The starting design was a 68-residue helical minibinder, and its place on the target, an HNH homing endonuclease-like protein, could not be modelled with any certainty. All the structures and binding effects described here came from computation, and none was measured.

The target sequence was: MIEKFEPLFEPYDRYAVSNMGYVIDRDTGLTVWNPYDDNGKPYVVLEGSHNKTRKFFIANLVAESFVLNKDNLGYLYYKDGDVNNTHCNNLGWAINPQEGKQRVARPLRKKVEDKRHKLIIEINKAIDKDKWDTAKRLGKELWELEGNPWSERNTPSQY

The binder began as: SEEERRRRRLRRMFERILQALQHMPLETIARNIETLAEEFKSKFGGDASYEDVKALIIIAYPLLRFSR

A model of the two together, with the target as the first chain:
Amino acid sequence: MIEKFEPLFEPYDRYAVSNMGYVIDRDTGLTVWNPYDDNGKPYVVLEGSHNKTRKFFIANLVAESFVLNKDNLGYLYYKDGDVNNTHCNNLGWAINPQEGKQRVARPLRKKVEDKRHKLIIEINKAIDKDKWDTAKRLGKELWELEGNPWSERNTPSQY
Amino acid sequence: SEEERRRRRLRRMFERILQALQHMPLETIARNIETLAEEFKSKFGGDASYEDVKALIIIAYPLLRFSR
């Protein structure tokens, strides 16, 4: 899939969102840093013109720009159940929250999220004790579990 | 001891890598791990191997992703 960018609405049109879940600052060309909320949802805090600052969930930006919504449905859902995954192919519109929940992938997603969390705790413990061989092993395991969400851009033929 | 000194050097290098990466977009880190490992080995690595520096970046990436 080719990455595409769409400017945000005024007064935030200095920024653009990609179909793959990145927000860029059009003036600098750099990706805007995105923290995660308590539920794991990535967001950005953008300063628009006239010093207007606003928080935007990246999934909403992506869906509004790249996910067809001919029926003007009001509820966003994640096809794989992972709120971290803001790629346009993972986002859909639903009539109501109940329909969105019915379309979410199975409990397997939650089991993977629990393993991710446990690995992060164990990595931090290993780092705290200077057990770098343990930290390296766990980090590789977490890397393999997560995968690189931008792997199509990291193929050897592109570098 | 020698091993304790090595562990302390690795910890300080890891902290410097985290500081250098903390404002870098996750995409930039993921796309450029090898280049970053070369740069960080040159800037911070001392006698650490390229593979050790690369492993520290691989550890840092998911930690940054979850903390952001």

Each variant carried two swaps and was compared with the parent sequence, meaning the best design up to that point.

The first variant was I59→F/F66→Y, both in the binder's third helix, where neither original residue had a partner that could be assigned. The pair was predicted to be harmful. Both swaps added bulk, but the binder's position stayed uncertain, so no contact could explain the loss.

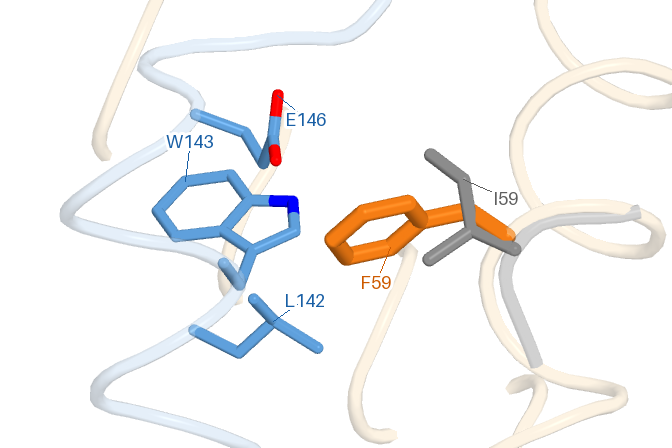
The I59→F swap is overlaid near target L142, W143 and E146, with the old side chain gray, the new one orange and target residues blue. In every panel, a dashed line is a polar contact in that particular model; the text goes by what most predictions agree on, which may be fewer bonds.

R11→K/I59→Y changed one residue in the first helix and one in the third, again without known partners. This too was predicted to be harmful. The lysine kept the positive charge and the tyrosine brought a large ring, but there was still no dependable interface in which to judge either.

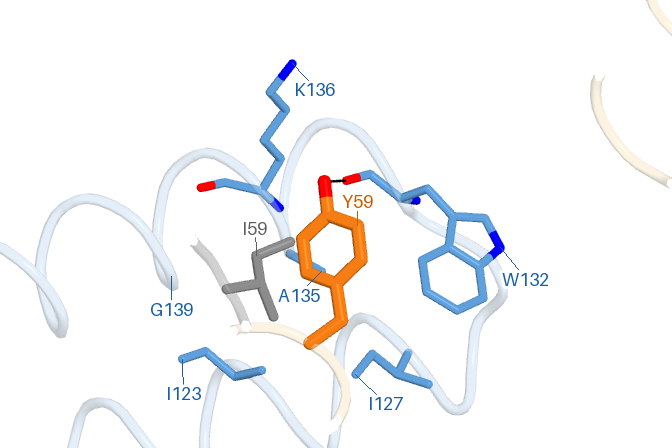
The I59→Y swap is shown with target I127, W132, A135 and K136.

F14→V/A30→V shrank a side chain in the first helix and enlarged one in the second, neither of which had been reliably located against the target. The prediction was again for harm. The complex remained ill defined, leaving the cause unknown.

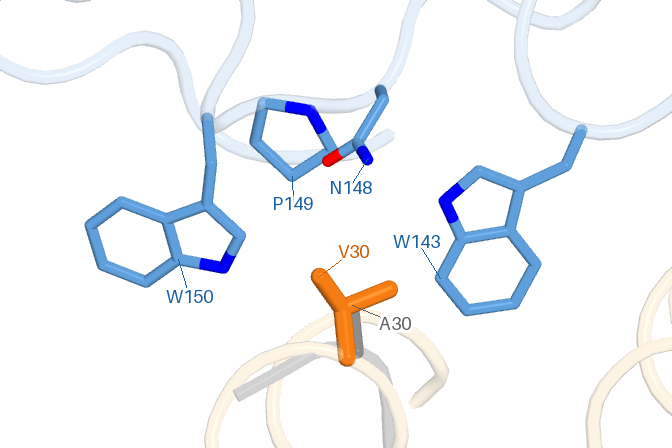
The A30→V swap is overlaid beside target W143, P149 and W150.

L10→K/I59→E put charges in place of two hydrophobic residues, in the first and third helices, whose contacts were likewise undetermined. It was predicted to be harmful, and no clear binding arrangement emerged. Losing nonpolar surface may have mattered, though the model could not show it. The starting design remained the parent sequence.

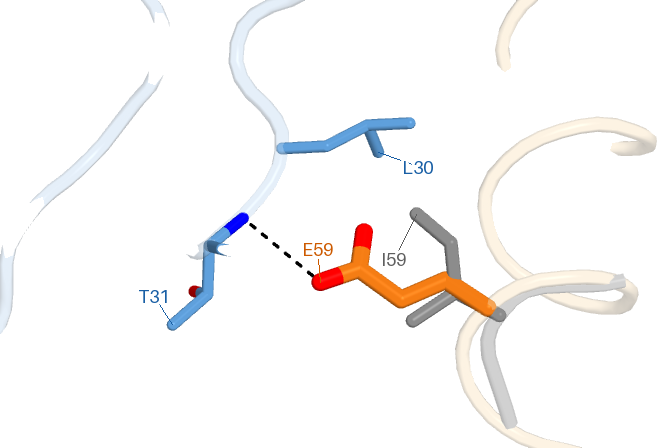
The I59→E swap is overlaid near target L30 and T31.

Next came E38→D/P62→H, shortening an acid in the second helix and replacing a proline in the third, neither with an established partner. This pair was predicted to be helpful, and it became the parent sequence.

The binder now had a definite seat. Its H62 lay against target G139, L142 and W143 and hydrogen bonded to the backbone of G139 and W143, while its D38 made no consistent contact. Glycine leaves a hollow on a helix surface, which a flat, polar ring could plausibly fill, and removing proline may also have steadied the binder's helix. That made H62 the likelier contributor, although it was not tested alone.

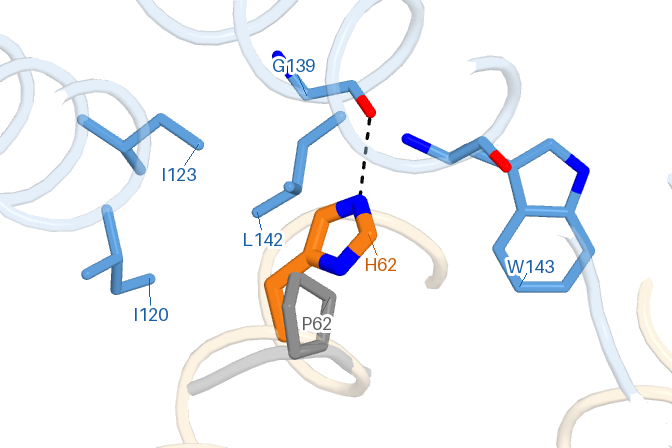
The P62→H swap is overlaid among target G139, L142 and W143.

I58→Y/I59→F altered neighbors in the third helix. Binder I58 had rested against target W143, and I59 against target I127, A135 and K136. The swaps were predicted to be very harmful. The binder lost its defined position, perhaps because two aromatic rings could not fit where the helix lay close to the target.

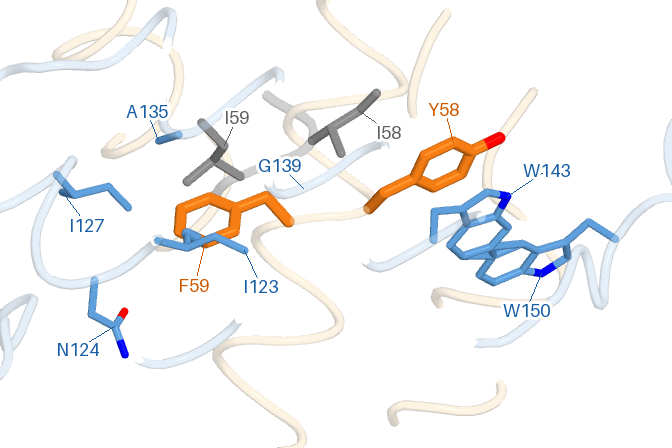
The I58→Y and I59→F swaps are shown with target I127, A135, W143 and W150.

In R7→K/Y50→W, the first-helix arginine had touched target D130, while the third-helix tyrosine had no regular partner. The prediction called this pair helpful, and both swaps were carried forward.

Binder K7 touched target W132 as well as D130, and W50 still had no lasting contact. The binder also moved, taking its L26 away from target W150. Lysine's hydrocarbon stem may have suited the tryptophan while keeping a positive charge near the aspartate, but these small changes did not clearly account for the gain.

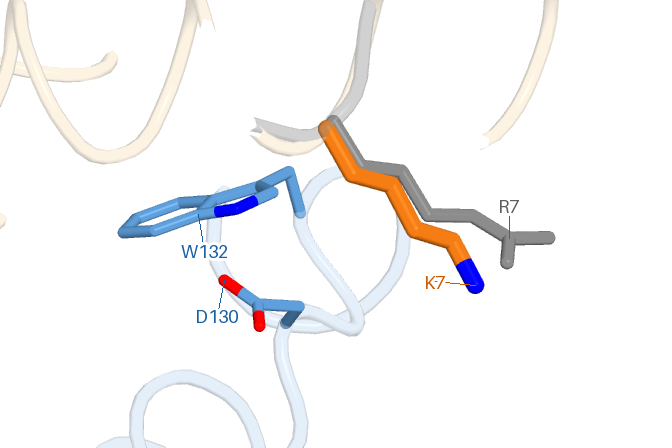
The R7→K swap is overlaid beside target D130 and W132.

R31→H/Y61→R replaced a second-helix arginine that was free of the target and a third-helix tyrosine that leaned on target W143. It was predicted to be strongly harmful.

There were new contacts nonetheless. Binder H31 hydrogen bonded to target Y22 and T31, and binder R61 formed a salt bridge with target E146. But as the binder shifted, its H62 let go of target G139 and its I59 left target K136. The added polar contacts apparently did not pay for disturbing the center of the interface.

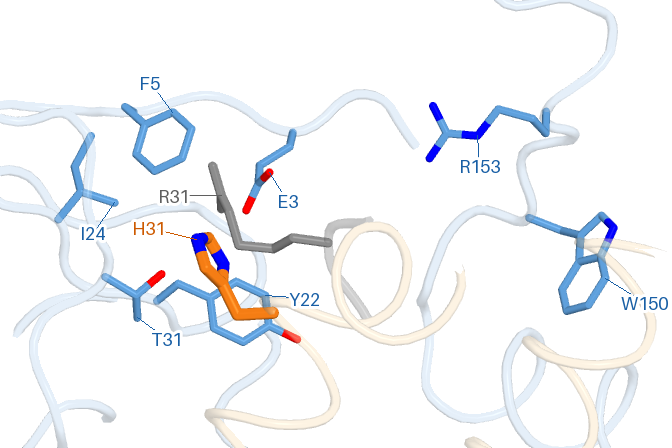
The R31→H swap is shown with target Y22, I24 and T31.

R6→H/R11→F changed two arginines in the first helix. Binder R6 had formed a salt bridge with target D133, though close to the like charge of target K136. Binder R11 had bridged to target D130, hydrogen bonded to the backbone of target I127 and lain against target W132. Here the predicted harm was large, and the binder could no longer be placed reliably. Neither replacement offered arginine's reach and dependable positive charge, which probably mattered beside two aspartates.

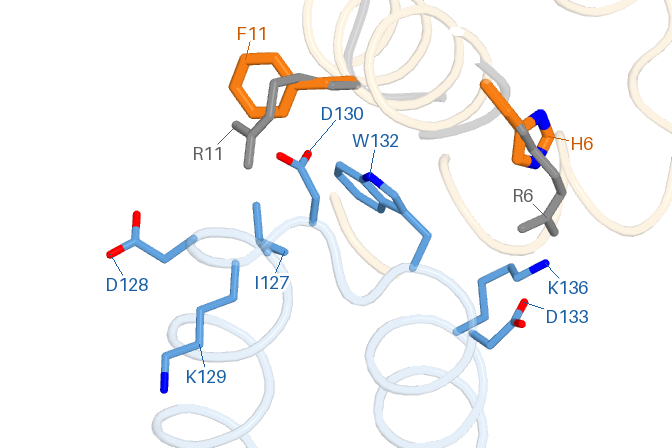
The R6→H and R11→F swaps are overlaid near target I127, D130, W132 and D133.

R6→L/I59→G changed the arginine paired with target D133 and the isoleucine nestled among target I127, A135 and K136. The combination was predicted to be severely harmful, and the complex again became uncertain. Leucine cannot make a salt bridge, while glycine would leave a gap and tends to loosen helices. Either could have been responsible.

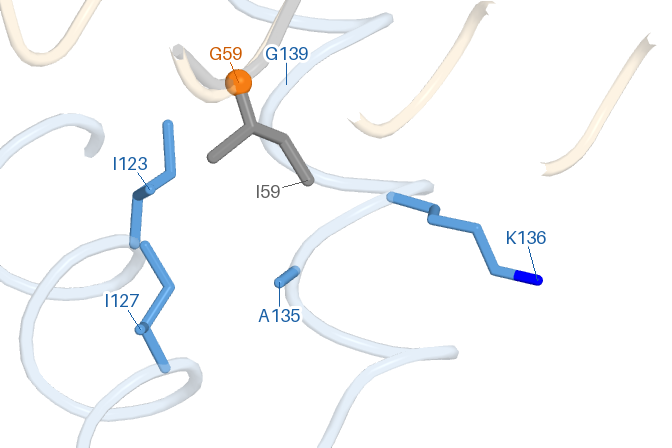
The I59→G swap is overlaid among target I127, A135 and K136.

I59→S/L63→W involved that same isoleucine and, one turn along, a leucine that also touched target I127. This variant was predicted to be harmful.

Binder S59 kept only the I127 contact, while W63 spread over target N124, I127 and D128. The binder moved, its R6 reaching the target's tail at Q158 and Y159, and its H62 losing close contact with target G139 and W143. Extra bulk at 63 seemed a poor substitute for a good fit at 59.

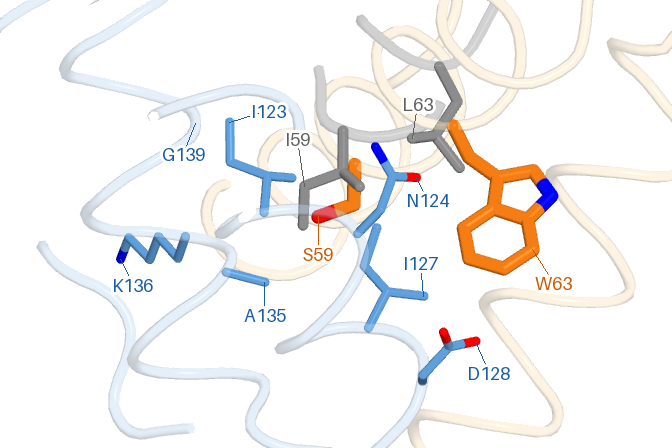
The I59→S and L63→W swaps are shown with target N124, I127, D128 and A135.

With L10→N/R65→K, the outgoing first-helix leucine had touched target W132, and the third-helix arginine had paired with target E146. The swaps were predicted to be helpful and entered the parent sequence.

Binder N10 stayed against W132 and added a hydrogen bond to target K136, while K65 preserved the salt bridge. After a shift, binder D52 and L56 also touched K136, and binder R6 no longer sat near its positive charge. Better surroundings for that target lysine were a plausible source of the gain, though neither swap could be credited alone.

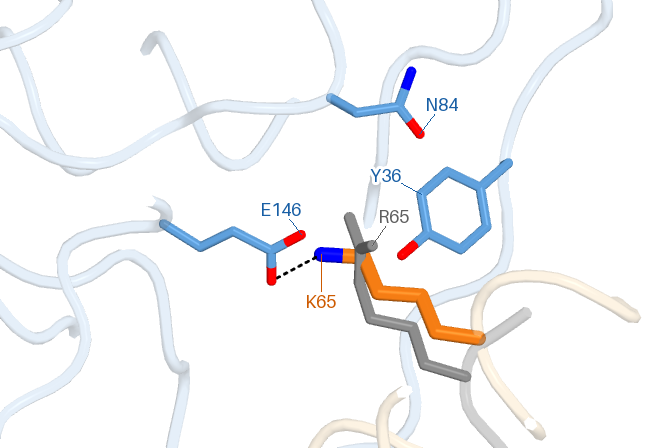
The R65→K swap is shown with target Y36, N84 and E146.

D38→V/Y61→M replaced an aspartate that by now formed a salt bridge with target R153, along with the tyrosine against target W143. It was predicted to be very harmful, and the binder had no dependable placement. The likely costs were a lost charge pair and a lost aromatic contact. Both variants that removed Y61 had now fared badly, each alongside another swap.

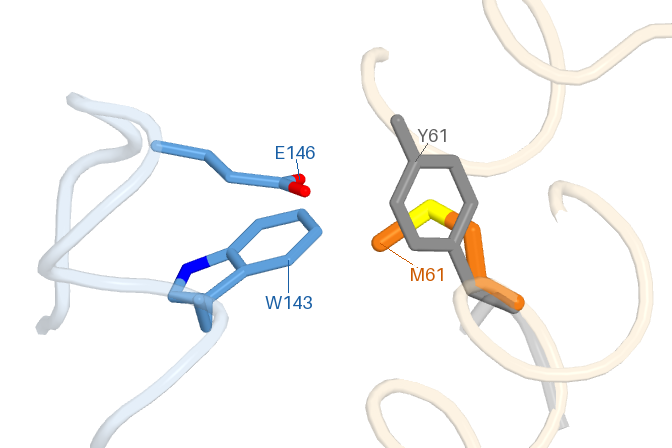
The Y61→M swap is overlaid beside target W143 and E146.

E51→D/I58→V trimmed one carbon from each of two third-helix residues. Binder E51 had hydrogen bonded to the backbone of target R153, and I58 had touched target G139, W143 and W150. This change was predicted to be helpful, giving a new parent sequence.

Binder D51 hydrogen bonded to the backbone of both R153 and N154 and touched target E152, while V58 kept the two tryptophans. As the binder resettled, its A55 reached target W150, although its E34 lost a hydrogen bond to target S151 and its D52 sat less snugly against target K136. Shorter side chains may have let the helix approach the target's loop more closely.

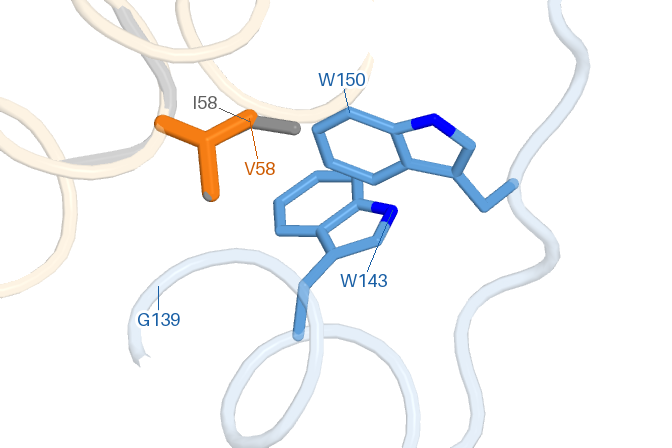
The I58→V swap is overlaid among target G139, W143 and W150.

D38→E/D52→V changed two salt-bridging aspartates, the first paired with target R153 and the second still paired with target K136. The pair was predicted to be highly harmful.

Neither new residue kept hold of the target. The binder shifted, losing the hydrogen bond from its N10 to K136 and the one from its D51 to the R153 backbone. Glutamate retained the charge at 38 without retaining the bridge, suggesting that length mattered, while valine at 52 offered the lysine no countercharge.

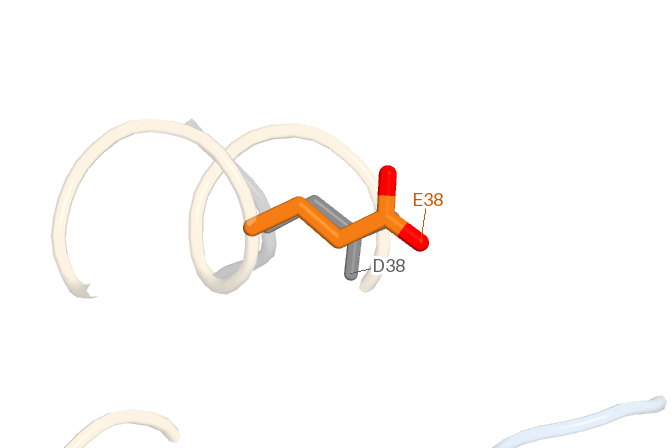
The D38→E swap is overlaid, with no target residue close enough to be drawn.

In N10→L/K54→Y, the asparagine had touched target W132 and hydrogen bonded to target K136. The third-helix lysine had lain along target W150 and hydrogen bonded to the backbone of target S151. The variant was predicted to be harmless, with no real gain, so the parent sequence stayed.

Binder L10 kept W132 but lost the hydrogen bond, and binder L56 also left K136. Meanwhile Y54 covered W150 and S151 and hydrogen bonded to the backbone of target P149 and S151, and binder E34 and W50 also met S151. Gains at the loop may have offset losses around K136, or both may have been minor.

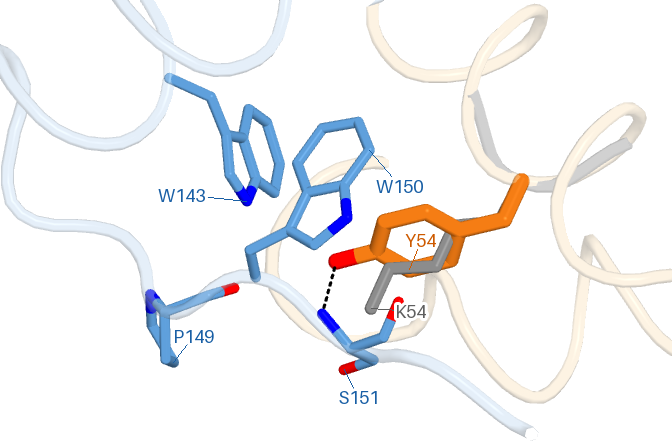
The K54→Y swap is overlaid near target P149, W150 and S151.

The best design overall carried R7→K/L10→N/E38→D/Y50→W/E51→D/I58→V/P62→H/R65→K. It was predicted to bind far better than the start, with a confidently modelled interface.

Its sequence was: SEEERRKRRNRRMFERILQALQHMPLETIARNIETLADEFKSKFGGDASWDDVKALIVIAYHLLKFSR

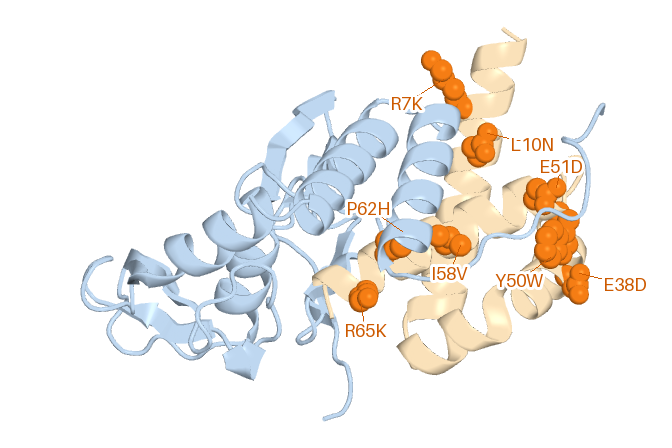
The whole final complex is shown with the target pale blue, the binder pale orange and the changed side chains as orange spheres.

The predictions favored a binder whose third helix lay closely against the target's helical surface. At the center were modest hydrophobic side chains, with binder V58 against target W143 and W150 and binder I59 against target I127, A135 and K136. Binder H62 supplied a polar ring that bonded to the target backbone at G139 and W143, with aromatic Y61 beside that tryptophan. Binder F14, A30, I33, A55, L56, L63 and F66 extended the nonpolar contact.

Around that center, the models favored matched charges: binder K7 and R11 near target D130, K65 at target E146, and short acids at 38 and 52 for target R153 and K136. The target's W150 to N154 loop offered backbone hydrogen bonds to binder D51 and to either lysine or tyrosine at 54, while position 10 appeared to accept asparagine or leucine.

They disfavored variants with large rings at 58 and 59, tiny or charged residues at 59, or the loss of Y61, the arginines at 6 and 11, or the aspartates at 38 and 52. Because swaps always came in pairs, each of these preferences was an inference. New contacts at the edge were not predicted to help when they came at the expense of the fit around binder I59 and H62.